# Nanobody substitutions against PA1536

A phenylalanine one step from the end of the chain marks the site considered here on the target, UPF0167 protein PA1536 of Pseudomonas aeruginosa. All structures and binding outcomes below come from computational prediction, not measurement.

Target sequence: MNPPLPHFRYHPEPLASGSIEASATTCQCCGKARGYVYTGSPYSRHELPPGSLCPWCIADGSAAARYEASFSDDYPLLDAGVAADIVTEVCERTPGYTSWQQERWLVCCEDACAFRGDAGREEIGQLGAEGLAQRFADFAWPAITWQRLVDAYTPGGNPAIYRFDCLHCGQAHYDLDFT

Starting nanobody: QVQLVESGGGLVQAGGSLRLSCAASGLTSPNSAVAWFRRAPGKEREFVAAIIWKPVLRYYADSVKGRFTISRDHAKNTVSLQMNSLRPEDTAVYYCAAKLEVTFGSIIDEEDYDYWGQGTRVTVSA

Folding the sequences together gives this model.
Amino acid sequence: MNPPLPHFRYHPEPLASGSIEASATTCQCCGKARGYVYTGSPYSRHELPPGSLCPWCIADGSAAARYEASFSDDYPLLDAGVAADIVTEVCERTPGYTSWQQERWLVCCEDACAFRGDAGREEIGQLGAEGLAQRFADFAWPAITWQRLVDAYTPGGNPAIYRFDCLHCGQAHYDLDFT
Amino acid sequence: QVQLVESGGGLVQAGGSLRLSCAASGLTSPNSAVAWFRRAPGKEREFVAAIIWKPVLRYYADSVKGRFTISRDHAKNTVSLQMNSLRPEDTAVYYCAAKLEVTFGSIIDEEDYDYWGQGTRVTVSA
Repeated sequence: MNPPLPHFRYHPEPLASGSIEASATTCQCCGKARGYVYTGSPYSRHELPPGSLCPWCIADGSAAARYEASFSDDYPLLDAGVAADIVTEVCERTPGYTSWQQERWLVCCEDACAFRGDAGREEIGQLGAEGLAQRFADFAWPAITWQRLVDAYTPGGNPAIYRFDCLHCGQAHYDLDFT
Repeated sequence: QVQLVESGGGLVQAGGSLRLSCAASGLTSPNSAVAWFRRAPGKEREFVAAIIWKPVLRYYADSVKGRFTISRDHAKNTVSLQMNSLRPEDTAVYYCAAKLEVTFGSIIDEEDYDYWGQGTRVTVSA
């Protein structure tokens, strides 16, 4: 029997997000095949292709230590002044998520948010073009572009909208991604 | 009009570093993007990295993630590609490309870039 998947405070549903998947592949870090692998590649000078690391070696920090690896960009957390222990947990002991752009881990209440995966179709429809335009005003896109995004939006698709939940106040936060 | 001039290519040993620069004039739109593509001998041209001018968003091909960093210098209107931990398979001609107005679904496809530099050669020896 394989052990249960580790718990990840900042990425609590890594199977649903697709960041962890079932696989018979042997982990490059521990040399064991425990039935699951990380689907991404961490930031590292070492070659660590998708599927090369298991979630247990992420959770205990051994993959990060062995390969000088980070699973997410630490800059958004550092810029927001998040405590160093939190930055380390997100970047070194939490699976990253697949994204087109370099990921931006969201912050709320002086803590990293919990990544929930792609936002649902219905919740994006409720925000609508105006809600998206307000949340992502830096893009300076016209209203018709936001309406086209809403009309075409499919979770898991391109464009992508990622949902993060604050672990303290429960407020949902979003990041926009595309290619 | 938009003009792109690459520089910084050269010969380097595996494990070494190079910094490529793209002098990009005429990119005044807040929605513009600059990308690096590369073509290895005998292969098709492939996406390497991109940056959107505003907001500043960065994109990387999986093969370079963690080793390459794209950045801009707004004072000099240049986009740089810092290439660390270089491998022989990074040997290619590197091209700077630009798109004046970005909409979703167009960052990694070379066909969606309107302006191209002439390229700069990078050779990584074993």

Numbering runs sequentially along each chain, not by an antibody scheme. Each round is compared with the working design, the best sequence so far.

Round 1. R58N replaces a long, positive side chain in the binder's CDR2 with a short amide. The starting nanobody has no reliable placement on the target, so R58 has no assignable contacts. The predicted interface after R58N is plausibly less stable. The variant's placement is also uncertain, leaving the loss unexplained, and R58 stays.

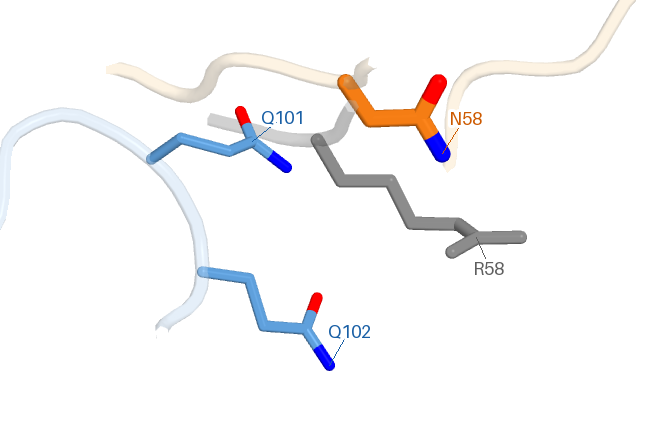
R58N beside target Q101 and Q102, with the old side chain gray, the new one orange and target residues blue. Throughout, dashed lines are the polar contacts of just the one model drawn; the text counts only contacts that most of the models share.

Round 2. R58T shortens the same side chain, while L100E puts an acid in place of a CDR3 leucine. The pair likely leaves modelled complex formation unaffected and is not kept. No dependable pose emerges, and the two substitutions could be individually neutral or could offset each other.

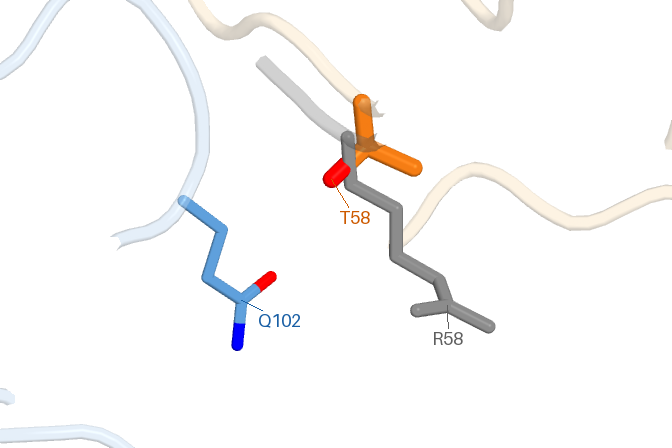
R58T shown with target Q102.

Round 3. G105N gives a flexible CDR3 glycine, whose partners are unknown, a polar side chain. The variant's predicted binding underperforms the working design. Without a trustworthy pose, no contact can be blamed, and glycine remains.

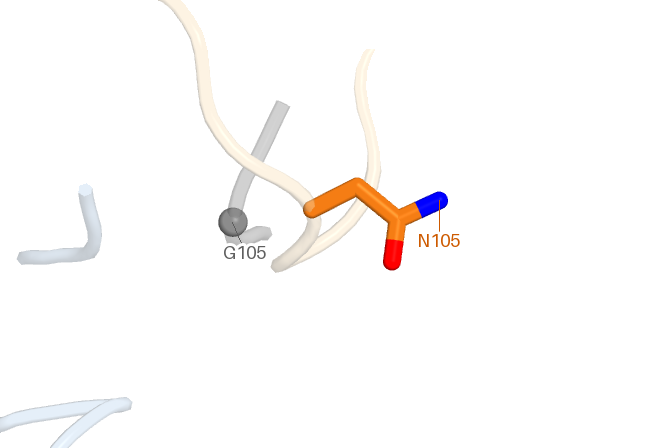
G105N, with the old binder laid onto the new pose and no target residue close enough to draw.

Round 4. I108M trades a branched CDR3 side chain for a more flexible hydrophobic one. The short version of the prediction: likely worse binding. The complex is still too uncertain to show why, and I108 stays.

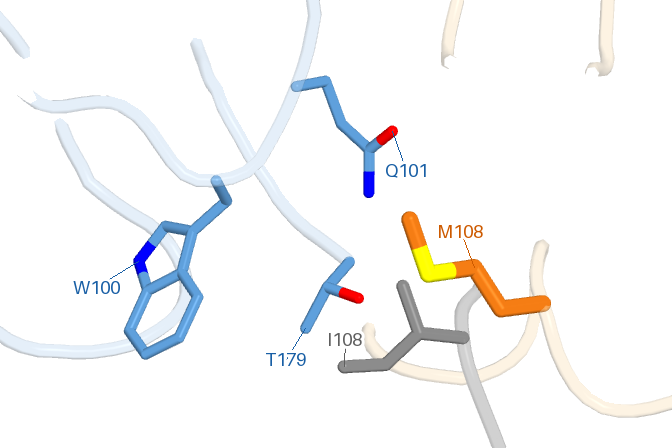
I108M with target W100, Q101 and T179.

Round 5. K54S removes a positive charge from CDR2 and comes with G105N. The modelled interface is plausibly less stable, so both are dropped. The pose remains unsettled, and since G105N also loses alone, the part K54S plays is unclear.

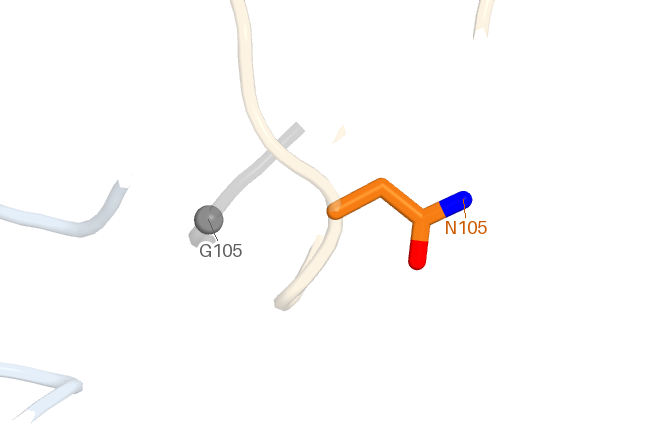
G105N, with the old binder overlaid on the new pose and no target residue within drawing range.

Round 6. K54S is now paired with I108M. The combination likely disfavors complex formation in the prediction and is set aside. There are no reliable contacts to interpret, but serine evidently does not rescue the methionine variant.

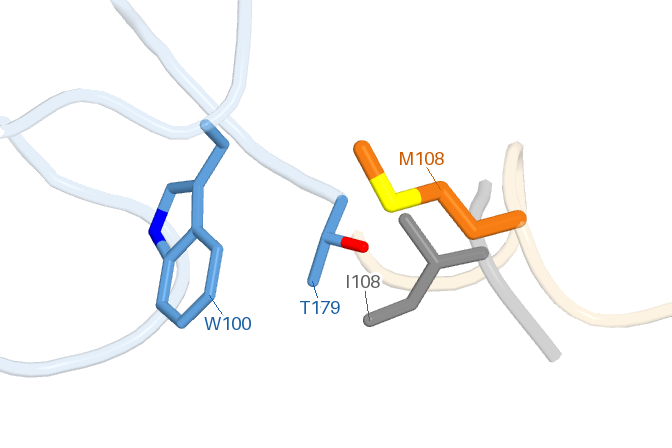
I108M with target W100 and T179.

Round 7. R58H exchanges the CDR2 arginine for a mostly neutral ring. The variant's expected binding parallels the working design, which is unchanged. Its placement stays uncertain, though the tie suggests that a full positive charge here adds little at this stage.

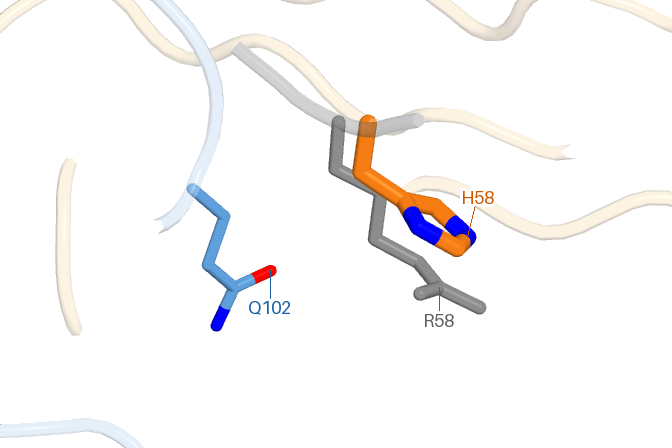
R58H beside target Q102.

Round 8. P55I replaces a CDR2 proline with a branched hydrophobic residue. In brief, the prediction is likely worse binding, and proline stays. Its ring may help hold the loop's shape, although neither version gives a pose firm enough to check this.

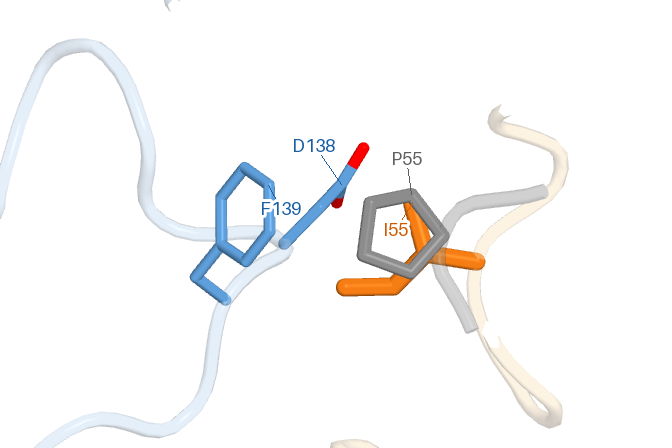
P55I with target D138 and F139.

Round 9. G105S adds a small hydroxyl side chain to CDR3. The computed interface is plausibly less stable, and the substitution is discarded. Serine thus fares like asparagine, again without a settled pose to explain it.

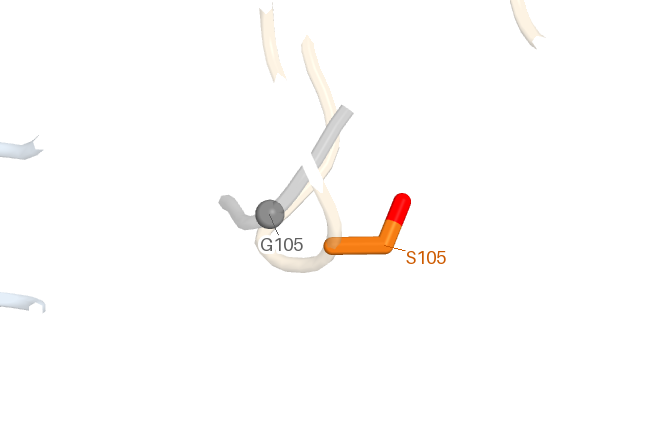
G105S, with the old binder superimposed on the new pose and no target residue near enough to show.

Round 10. Y59W enlarges a CDR2 aromatic residue that has no assignable partners. It likely favors modelled complex formation by a large margin and enters the working design. The nanobody now takes a well-defined pose, with W59 lying against target W100, Q101 and F178 and hydrogen bonding to the F178 backbone. The broad indole probably anchors the binder by bridging two target segments that are far apart in sequence.

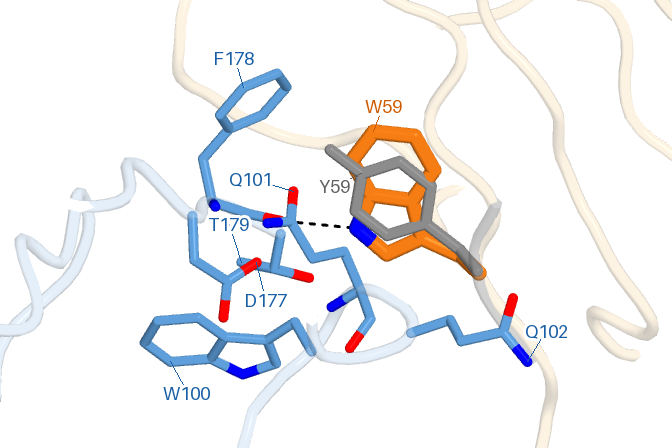
Y59W among target W100, Q101, Q102, D177, F178 and T179.

Round 11. I107N puts an amide in place of a CDR3 isoleucine that rests on target F178 and T179. The variant's predicted binding falls far below the working design, so I107 stays. N107 still contacts T179 and adds hydrogen bonds to its backbone, but leaves F178. Binder F104 also loses target R148, L149 and F178, while binder N31, R58 and W59 gain contacts with target F139, Q102 and T179, respectively. These gains apparently cannot repay the loss of hydrophobic packing around F178.

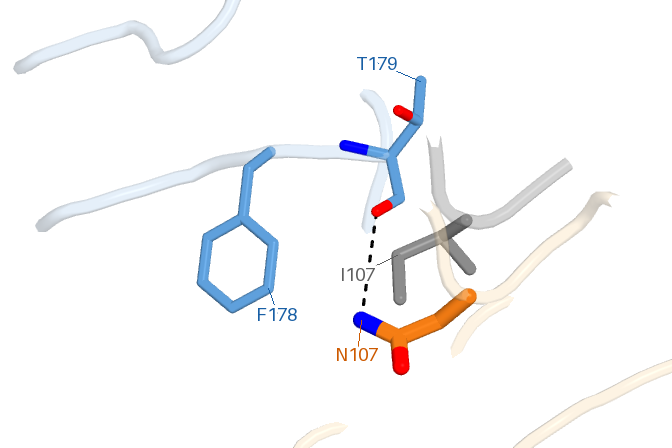
I107N with target F178 and T179.

Round 12. G105F adds a large ring where the binder's glycine only grazes target F178 and T179. The short version: likely no change in predicted binding, and glycine is retained. F105 makes the same glancing contacts, so its bulk probably buries little extra surface. In this background, the position does not strictly require glycine.

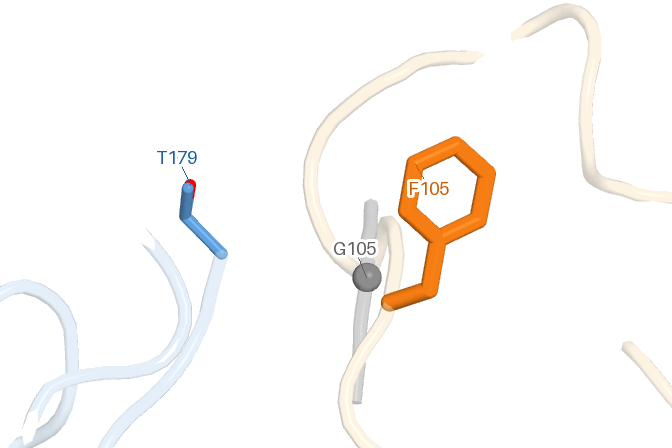
G105F beside target T179.

Round 13. I52L in CDR2 and I108F in CDR3 replace isoleucines that just brush target F139 and T179, respectively. The predicted interface is plausibly more stable, and both are carried forward. L52 still only skims F139, whereas F108 settles against target W100 and T179. The ring's longer reach is a reasonable explanation, but neither substitution is tested alone, so the credit cannot be assigned.

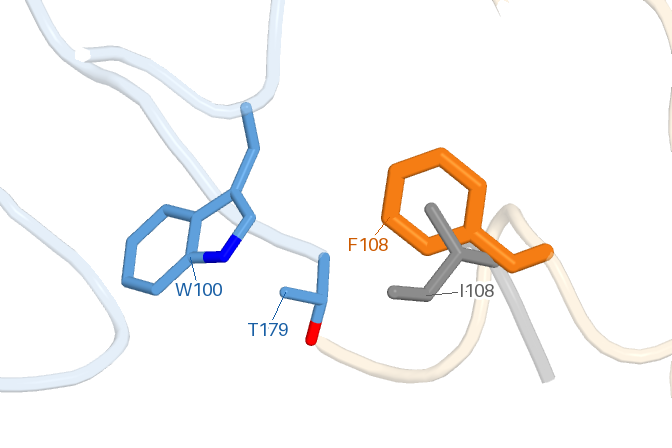
I108F with target W100 and T179.

Round 14. F104V shrinks a CDR3 residue that contacts target W141, L149, P159 and F178. It likely favors modelled complex formation slightly and joins the working design. V104 keeps P159 and F178, gives up W141 and L149, and picks up target N158. The smaller side chain may let the loop sit more comfortably, though the contacts alone do not establish that.

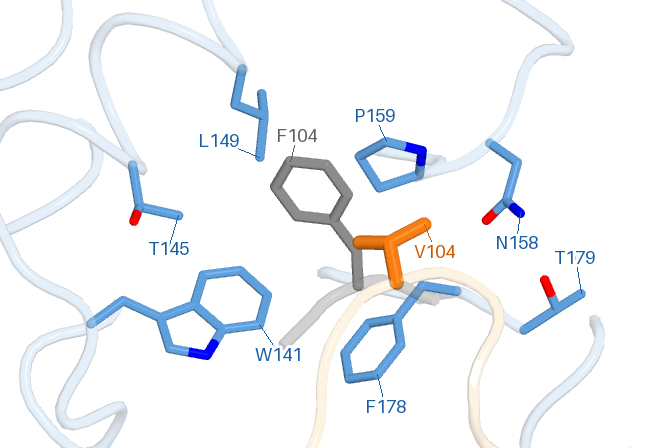
F104V among target W141, L149, N158, P159 and F178.

Round 15. R58Y and G105S alter two binder residues whose backbones hydrogen bond to the backbones of target Q102 and T179, respectively. The variant's computed binding greatly underperforms the working design, and neither substitution is kept. The nanobody can no longer be placed reliably. Disturbed backbone pairing is one possible cause. G105S also loses in round 9, but its share here cannot be separated from that of R58Y.

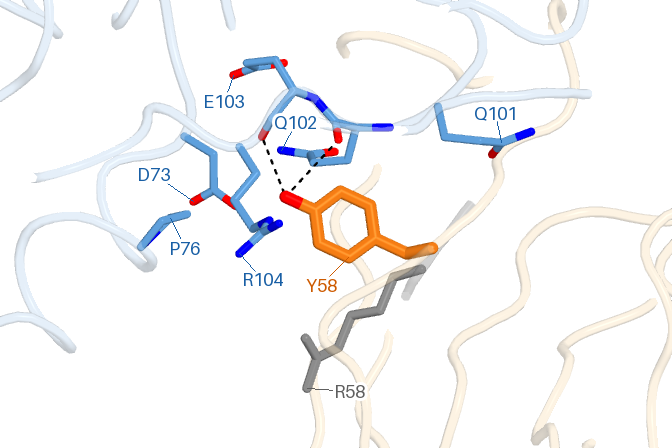
R58Y with target D73, P76, Q101, Q102, E103 and R104.

Round 16. K54R preserves the positive charge of a CDR2 residue that scarcely reaches target D138. In short, predicted binding likely does not change, and lysine stays. R54 meets D138 just as lightly, while binder V102 loses its contact with target F178. Position 54 is probably too peripheral for this exchange to matter.

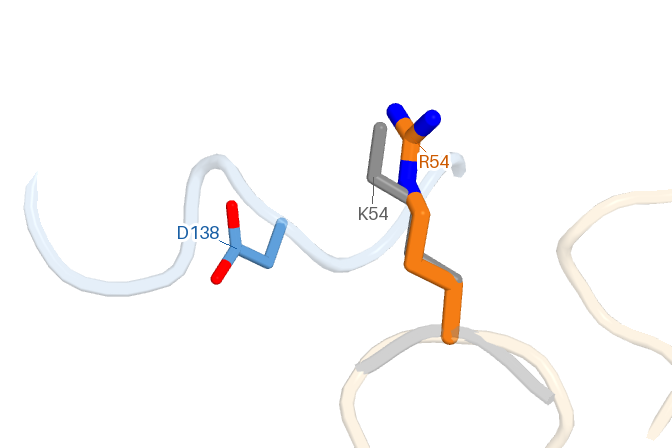
K54R beside target D138.

The best design overall is the one from round 14, carrying I52L, Y59W, F104V and I108F. It is predicted to bind far better than the starting nanobody, with a confidently modelled interface.

Final nanobody: QVQLVESGGGLVQAGGSLRLSCAASGLTSPNSAVAWFRRAPGKEREFVAAILWKPVLRWYADSVKGRFTISRDHAKNTVSLQMNSLRPEDTAVYYCAAKLEVTVGSIFDEEDYDYWGQGTRVTVSA

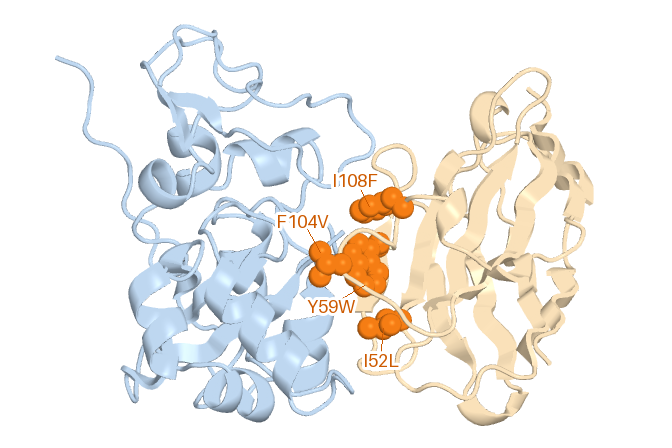
The whole final complex, with the target pale blue, the binder pale orange and side chains that differ from the start as orange spheres.

The predictions favor a binder that covers target W100, F178 and T179 with hydrophobic side chains. Tryptophan at binder position 59 is the clearest preference, combining packing with a hydrogen bond to the target backbone. In CDR3, nonpolar I107 joins V102 and V104 around target F178, with valine slightly preferred to phenylalanine at 104. Binder F108, against target W100 and T179, is favored together with L52.

Around this core, binder L52, P55 and L57 cover target F139 in the final model, and binder N31 hydrogen bonds to the backbone of target A140. Backbone hydrogen bonds join binder R58 to target Q102, and binder G105 and S106 to target T179. From the framework, Y60 leans on target Q102, while K65 contacts target Y43 and forms a salt bridge with target E103.

The predictions argue most strongly against trading the packing at binder position 107 for hydrogen bonds, and against combining R58Y with G105S. On weaker evidence from uncertain poses, they also discourage small polar residues at 105, isoleucine at 55, asparagine at 58 and methionine at 108.